A binder for this site on eukaryotic translation initiation factor 5A-3, from flowering plants, faced a mixed surface. Short strands and loops placed hydrocarbon side chains beside carboxylates and amides, so covering the nonpolar groups risked taking water from their polar neighbors without offering new partners.

Target sequence: MSDEEHHFESKADAGASKTYPQQAGTIRKNGYIVIKGRPCKVVEVSTSKTGKHGHAKCHFVAIDIFNGKKLEDIVPSSHNCDVPHVNRTDYQLIDISEDGFVSLLTESGNTKDDLRLPTDESLLKQVKDGFQEGKDLVVSVMSAMGEEQINAIKDIGTKN

Starting binder: NRRRAEHLSRLLGRFFERARRAGSPRMLRLYMALANNIDEQMRAAGFPPGPEFDFLARMKRRIARELAQ

Predicted structure:
């Protein structure tokens, strides 16, 4: 009764599913796939058949796009896999706080303040050094299935 | 958020000068949007009328003039 009809949850209303179905046999290297509930980027696909009349199966080797762990799955070629909607958004980096959070400026003029500096040592160094040097920095934020992370940096000082 | 709005207001001048020097309408629109956002944050934090709001008003006018060219 308390979760009743007036509670118009939009998580499914606009067709805003976190994933969409795609037949396993059509998923290629550099595509995306969900494995064990994780959004992953496919790094290797192989197909095999068992016996003369065996069903084709796809063996995916993929990397979790956020934590970097390798995951594998074997799926019949004709079955649907879940594929995450993966978004990349560029933001102007405008501040780095002492506690390791960044402030990003959206195209609409809002600030996004909920992301931490990247954990990758090389990327972390590039972001911190570039900001301290006064460069005009754009960071790329990858998002999928309710998670977000800075995954790249661009020096946009020459964009004009 | 009050400390945040003050910090962003001080940073606005630096970013505006870069965008104005570079002649980028896209960056000028971005910094206009930032100025509006800082204005909203300062109002929500209860800032009184004063030099911070006056500064933002001046920056918005300068950005608008540059965009009109």
């Amino acid at each position: 009764m308390s979760d009743e009809e007036h509670h118009f949850e939009s998580k499914a209303d606009a067709g805003a599913s976190k994933t969409y179905p795609q037949q396993a046999g059509t998923i290629r290297k550099n595509g995306y796939i969900v494995i064990k509930g994780r959004p992953c980027k496919v790094v290797e696909v192989s197909t095999s058949k068992t016996g003369k009349h065996g069903h084709a199966k796809c063996h995916f080797v993929a990397i979790d796009i956020f934590n970097g762990k390798k995951l594998e799955d074997i799926v019949p070629s004709s079955h649907n896999c879940d594929v995450p909607h993966v978004n990349r958004t560029d933001y102007q980096l405008i501040d780095i706080s002492e506690d390791g959070f960044v402030s990003l400026l959206t195209e609409s003029g809002n600030t996004k303040d909920d992301l931490r500096l990247p954990t990758d040592e090389s990327l972390l160094k590039q972001v911190k050094d570039g900001f301290q040097e006064g460069k005009d920095l754009v960071v790329s934020v990858m998002s999928a299935m309710g998670e977000e992370q800075i995954n790249a940096i661009k020096d946009i000082g020459t964009k004009n | 958020n009050r400390r945040r709005a003050e910090h962003l207001s001080r940073l606005l001048g630096r970013f505006f000068e870069r965008a104005r020097r570079a002649g980028s309408p896209r960056m000028l629109r971005l910094y206009m949007a930032l100025a509006n956002n800082i204005d909203e944050q300062m109002r929500a934090a209860g800032f009184p009328p004063g030099p911070e709001f006056d500064f933002l008003a001046r920056m918005k006018r300068r950005i608008a003039r540059e965009l009109a060219q």

The structures here were modeled, so every binding effect should be read as a prediction, not a measurement. The helical binder had 69 residues, and all higher residue numbers belong to the target. Each variant was compared with the best design up to that point, called the working design. The starting binder had no reliably modeled position on the target.

## Variant 1: positions 11, 24 and 37

Leu11→Ile/Ser24→Phe/Asn37→Leu ranked lower than the starting design. The mutations added hydrophobic surface overall, but neither sequence settled convincingly on the target, so no contacts could explain the difference. The starting design was kept.

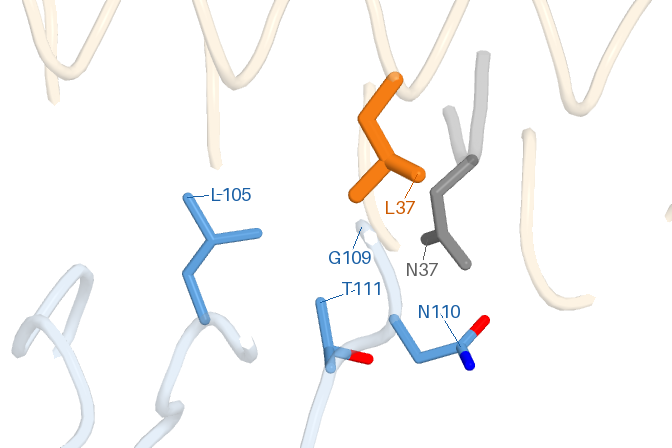
Asn37→Leu near target Leu105, Gly109, Asn110 and Thr111, with the old side chain in gray, the new one in orange and target residues in blue. In every panel, a dashed line is a polar contact in that particular model; the text counts only contacts that most of the models share.

## Variant 2: positions 18 and 34

Arg18→Tyr/Leu34→Phe ranked higher and became the working design. A well-defined complex now appeared. Tyr18, in the binder's first helix, lay against target Ile94 and hydrogen-bonded to the Leu93 backbone. Phe34, in the second helix, rested on Ile94, Leu105 and Thr111. The rings probably anchored both helices on one largely nonpolar patch, although their contributions could not be separated.

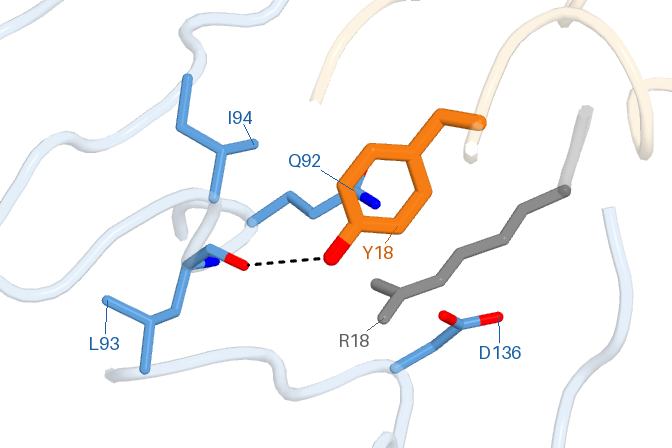
Arg18→Tyr beside target Leu93 and Ile94, with the old binder laid onto the new pose.

## Variant 3: positions 18 and 41

Tyr18→Lys/Gln41→Phe left the ranking essentially unchanged and was not adopted. The binder shifted, and Lys18 exchanged the tyrosine's contacts for packing on target Asp136 and a hydrogen bond to the Gly134 backbone. Gln41 had bonded to Thr111, whereas Phe41 found no lasting partner, and Phe34 also left Thr111. New interactions, including a salt bridge from binder Arg4 to Asp113, may have compensated.

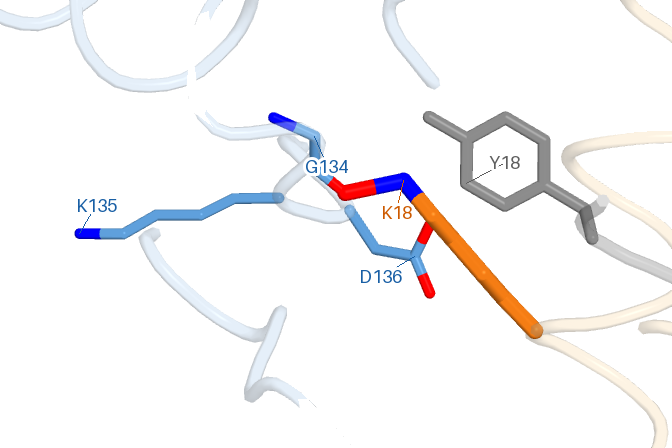
Tyr18→Lys near target Gly134, Lys135 and Asp136, with the poses overlaid.

## Variant 4: positions 33 and 37

Ala33→Ser/Asn37→Tyr produced a large predicted loss, and the binder could no longer be placed reliably. Ala33 had only grazed the target loop at Ser108 and Gly109, while Asn37 had nestled against Gly109 and Asn110 and hydrogen-bonded to the latter. A bulky ring may have fitted this polar turn poorly, though the serine could also have contributed.

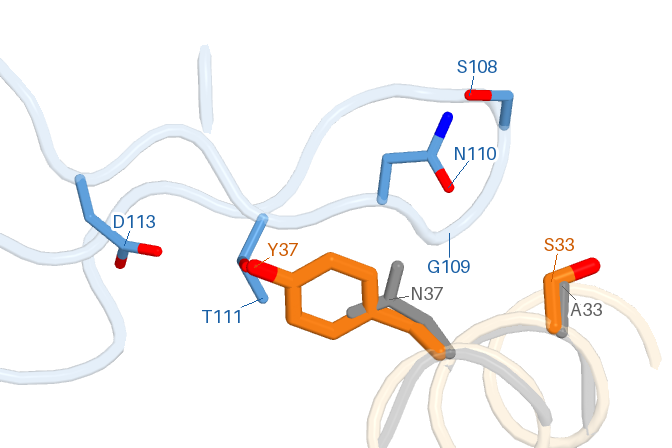
Ala33→Ser/Asn37→Tyr laid onto the earlier pose, beside target Ser108, Gly109 and Asn110.

## Variant 5: positions 21 and 30

Arg21→Leu/Leu30→Asp also ranked far lower, with no dependable complex. Arg21 had formed a salt bridge with target Asp136, and Leu30 had packed against Leu105 and Glu107. Either mutation could have been costly: one removed a complementary charge, and the other would have put a carboxylate beside both a hydrocarbon and another acid.

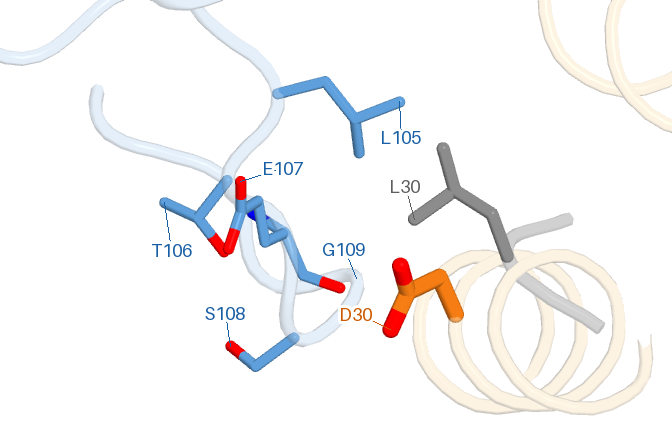
Leu30→Asp near target Leu105 and Glu107.

## Variant 6: positions 34 and 52

Phe34→Gln/Glu52→Met ranked much worse and again left the binder's placement uncertain. Glu52, in the third helix, had made no persistent target contact. The likelier cause was therefore the exchange of the ring covering Ile94, Leu105 and Thr111 for a flexible, polar amide, although this was not tested alone.

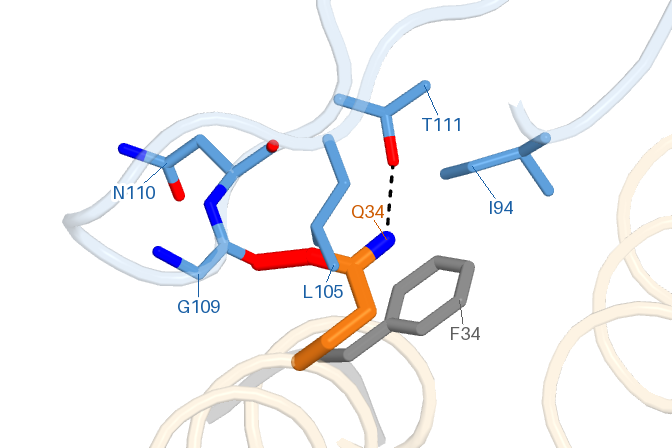
Phe34→Gln facing target Ile94, Leu105 and Thr111.

## Variant 7: position 33

Ala33→Val gave a predicted loss. Valine pressed on target Gly109, which alanine had merely brushed, and binder Leu30 reached that glycine too. Binder His7 gained a hydrogen bond to Asp95, but Glu6 came close to the like-charged target Glu98. That repulsion, or valine's weaker preference for helices, may have outweighed the extra contact.

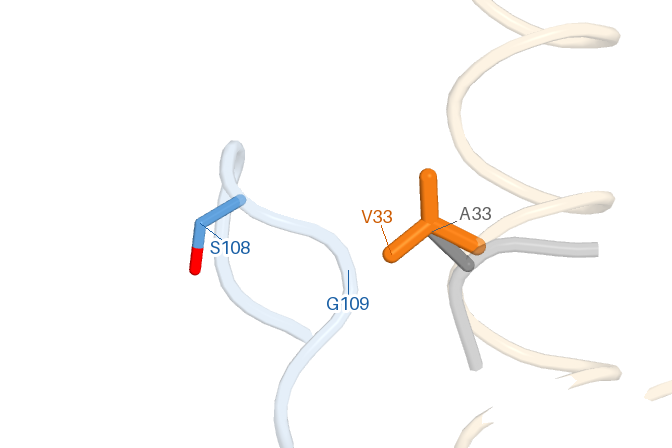
Ala33→Val beside target Ser108 and Gly109.

## Variant 8: position 10

Arg10→Ser ranked lower. Arginine had reached from the first helix to form a salt bridge with target Asp95, whereas the short serine made no lasting contact. The binder shifted, and Tyr18 slipped off Ile94. New contacts from binder Arg4 to Asp113 and His7 to Asp95 apparently did not make up the loss.

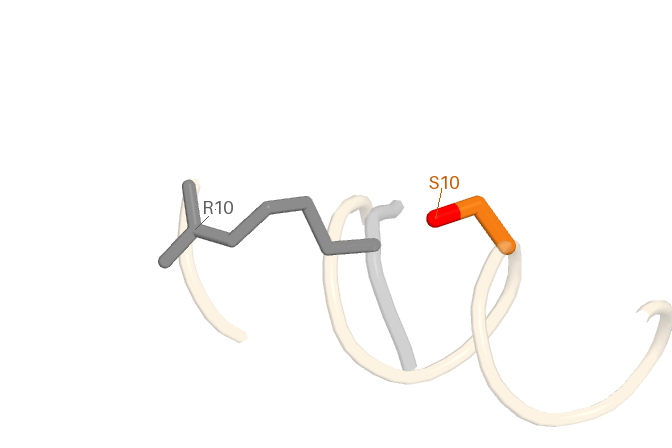
Arg10→Ser, with the poses overlaid and no target residue near enough to draw.

## Variant 9: position 18

Tyr18→Met brought a large predicted gain and became the working design. Methionine gave up the hydrogen bond to the target Leu93 backbone but stayed on Ile94 and added packing against Gln92. Its flexible chain may have followed this surface better than a rigid ring could in that pose.

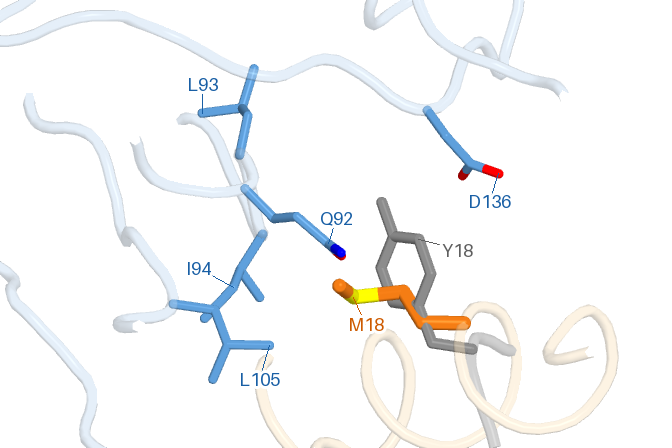
Tyr18→Met near target Gln92, Leu93 and Ile94.

## Variant 10: position 14

Arg14→Ile ranked far worse. Arginine had packed on target Ile94 and Phe131 while hydrogen-bonding to the Ile94 backbone. Isoleucine touched Ile94 and Asp95 but could not supply that bond. The binder moved, losing the contacts of Leu11 with Ile94 and of Met18 and Tyr31 with Gln92, though Arg10 and Arg26 found new polar partners. The position seemed to need both reach and a polar tip.

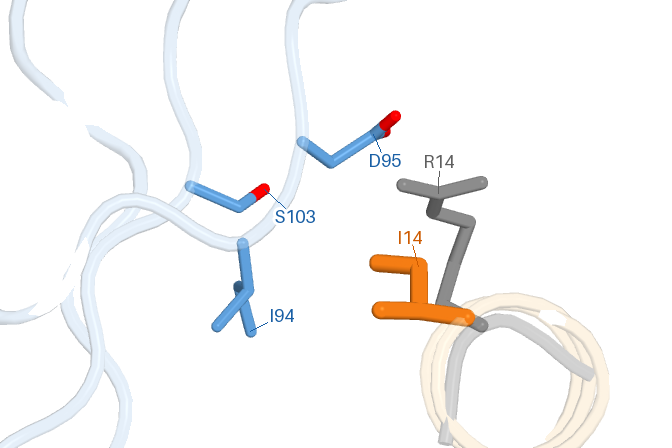
Arg14→Ile near target Ile94 and Asp95, with the poses overlaid.

## Variant 11: position 33 with Met18

Ala33→Val, now tried alongside Met18, caused a large predicted loss. Valine again pressed on target Gly109. Binder Arg21 gained a bond to the Gly134 backbone, but further along the second helix, Asn37 lost its packing on Asn110 and Gln41 its bond to Thr111. The branched side chain may have nudged that helix away from the loop.

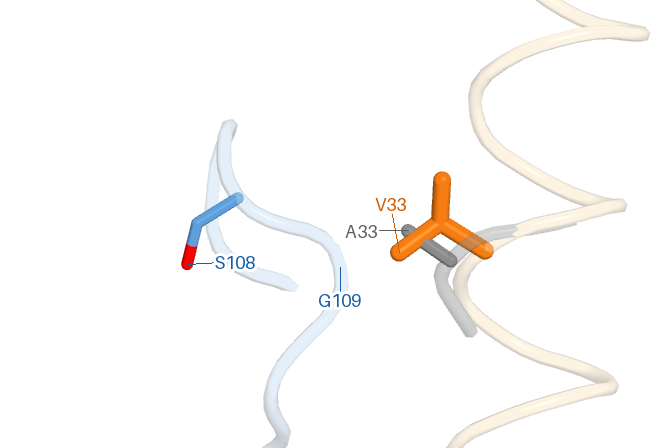
Ala33→Val next to target Ser108 and Gly109.

## Variant 12: position 37

Asn37→Ser ranked much lower. Serine still hydrogen-bonded to target Asn110 and added a bond to the Gly109 backbone, but it lacked asparagine's packing on Asn110. Binder Leu11, Tyr31 and Gln41 also lost contacts, with Ile94, Gln92 and Thr111 respectively. Asparagine's size may thus have helped to seat the binder.

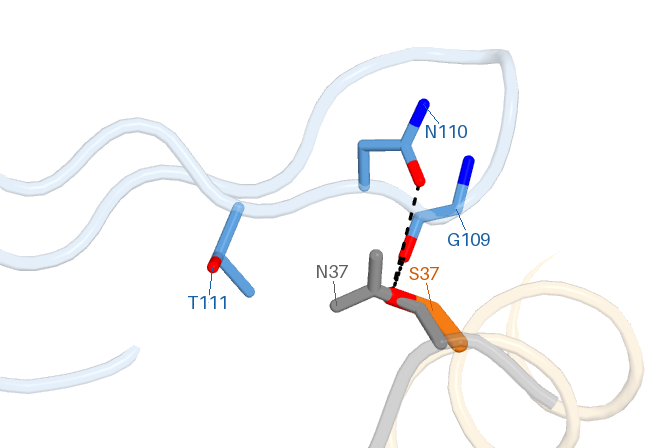
Asn37→Ser beside target Gly109, Asn110 and Thr111.

## Variant 13: positions 18 and 34

Met18→Phe/Phe34→Leu ranked far below the working design and yielded no well-defined complex. Both replaced residues had packed on target Ile94, and both replacements were hydrophobic, which suggested that shape mattered as well as nonpolar character. Leucine may have covered too little of the patch, or phenylalanine may have fitted poorly at position 18.

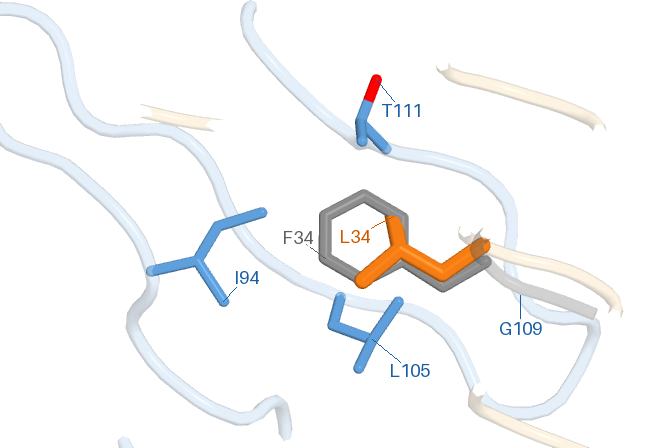
Phe34→Leu facing target Ile94, Leu105 and Thr111.

## Variant 14: positions 18, 33 and 52

Met18→Tyr/Ala33→Val/Glu52→Phe ranked better and became the working design. The binder adopted a shifted pose. Where methionine had touched target Gln92 and Ile94, Tyr18 lay among Leu93, Ile94, Phe131, Gly134 and Lys135 and hydrogen-bonded to the backbones of Lys135 and Leu137. Val33 rested on Ser108. Binder Leu11 and Arg14 left Ile94, the arginine forming a salt bridge with Asp95 and a bond to the Ile96 backbone, while His7 bonded to Asp113.

Tyr18 and Val33 had already occurred together in the unfavorable variant 7, which differed from this sequence only at position 52. That comparison pointed to Phe52 as the enabling mutation. Like the glutamate before it, however, it had no persistent target contact. It may have altered how the binder's own helices packed, but the interface offered no direct explanation.

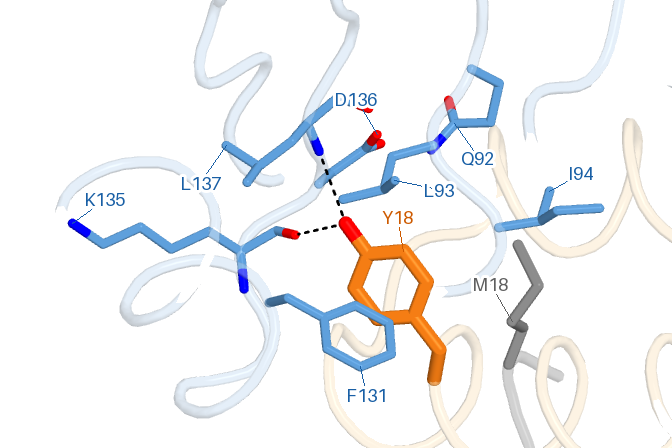
Met18→Tyr near target Ile94, Phe131, Lys135 and Leu137, with the poses overlaid.

## Variant 15: position 25

Pro25→Arg made no appreciable difference to the ranking and was not retained. Proline, at the start of the second helix, had touched the target's terminal Asn160. Arginine did not hold that contact, while binder Phe15 gained packing on Gln92. The proline contact was probably dispensable.

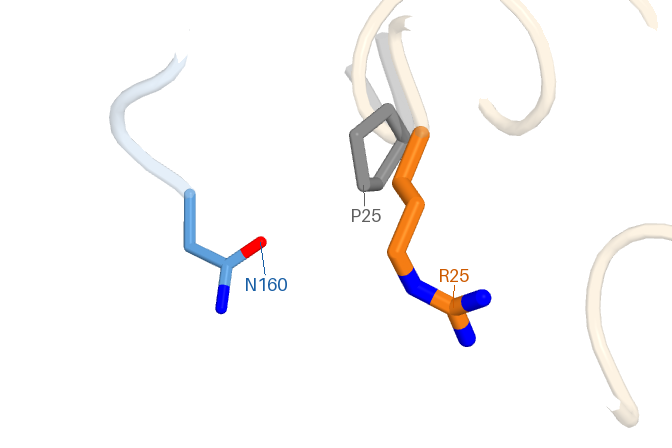
Pro25→Arg near target Asn160.

## Variant 16: positions 25 and 51

Pro25→Arg/Pro51→Glu ranked about level with the working design, which was kept. Position 25 again lost contact with target Asn160, and binder Leu11 gained one with Asp95. Neither residue at position 51, in the third helix, engaged the target steadily, consistent with the tolerance seen there.

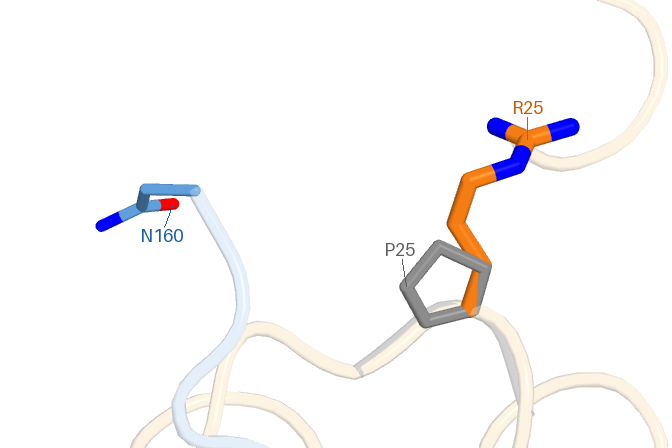
Pro25→Arg, from the double mutant, near target Asn160.

## Variant 17: positions 14, 25 and 37

Arg14→Lys/Pro25→Ser/Asn37→Tyr led to a large predicted loss. Lysine still touched target Asp95 but made neither the salt bridge nor the bond to the Ile96 backbone, despite its positive charge. Tyr37 lost asparagine's hold on Gly109 and Asn110, Ser25 left Asn160, and binder Ser24 no longer packed on Asp136. Since position 25 had tolerated arginine, positions 14 and 37 were the likelier causes.

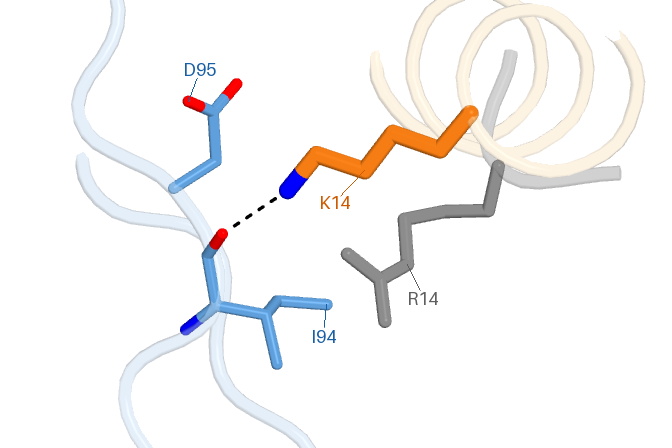
Arg14→Lys beside target Ile94 and Asp95, with the poses overlaid.

## Variant 18: positions 7 and 25

His7→Arg/Pro25→Arg ranked neither clearly better nor worse and was not adopted. Arg7 replaced histidine's hydrogen bond to target Asp113 with a salt bridge, Arg25 preserved the contact with Asn160, and binder Leu11 gained packing on Ile94 and Asp95. Water competes strongly for exposed charges, which may explain why the new ion pair brought no evident benefit.

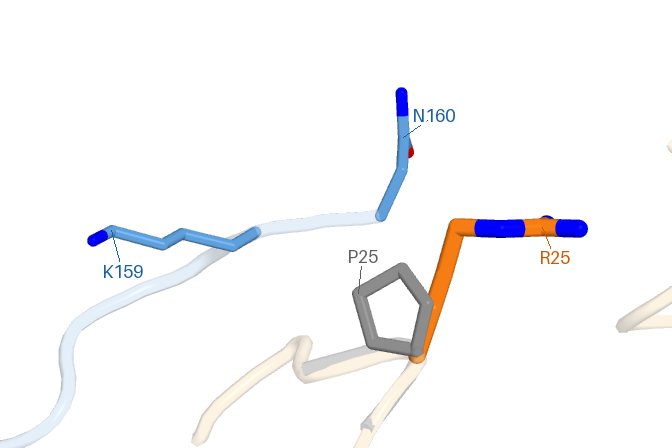
Pro25→Arg near target Lys159 and Asn160.

## What the predictions favored

Variant 14 was the best design overall, carrying Arg18→Tyr/Ala33→Val/Leu34→Phe/Glu52→Phe relative to the start. It ranked far higher than the starting binder, and its interface was modeled with confidence.

Final binder: NRRRAEHLSRLLGRFFEYARRAGSPRMLRLYMVFANNIDEQMRAAGFPPGPFFDFLARMKRRIARELAQ

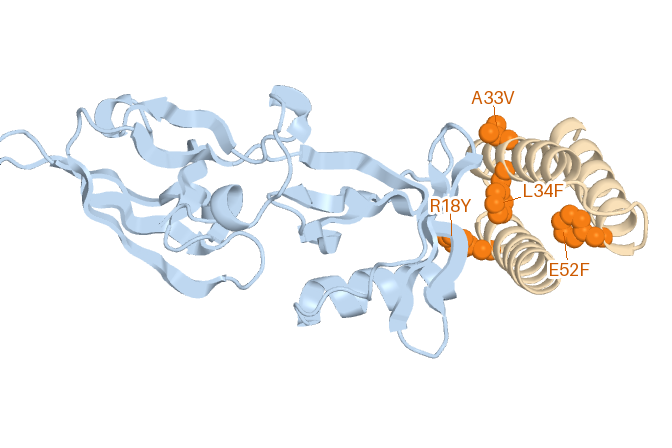
The final complex, with the target in pale blue, the binder in pale orange and side chains that differ from the start as orange spheres.

The predictions favored a nonpolar center, with binder Phe15 and Phe34 covering target Ile94 and Leu105. Position 18 suited methionine in one pose and, in the best design, a tyrosine that combined packing with backbone hydrogen bonds. Around this center, they favored arginines at positions 10 and 14 facing Asp95, and a compact amide, Asn37, against Gly109 and Asn110. Binder Arg26 paired with Asp136, although that contact was never tested by mutation.

The models disfavored shortening either arginine near Asp95 or replacing Asn37 with serine. Variants with a ring at position 37, an acid at 30, or a smaller residue in place of Phe34 also ranked poorly, though each carried other mutations. Positions 7, 25 and 51 tolerated the substitutions tried. Valine at position 33 appeared in an improved design only alongside Phe52, so it was best avoided without that supporting change.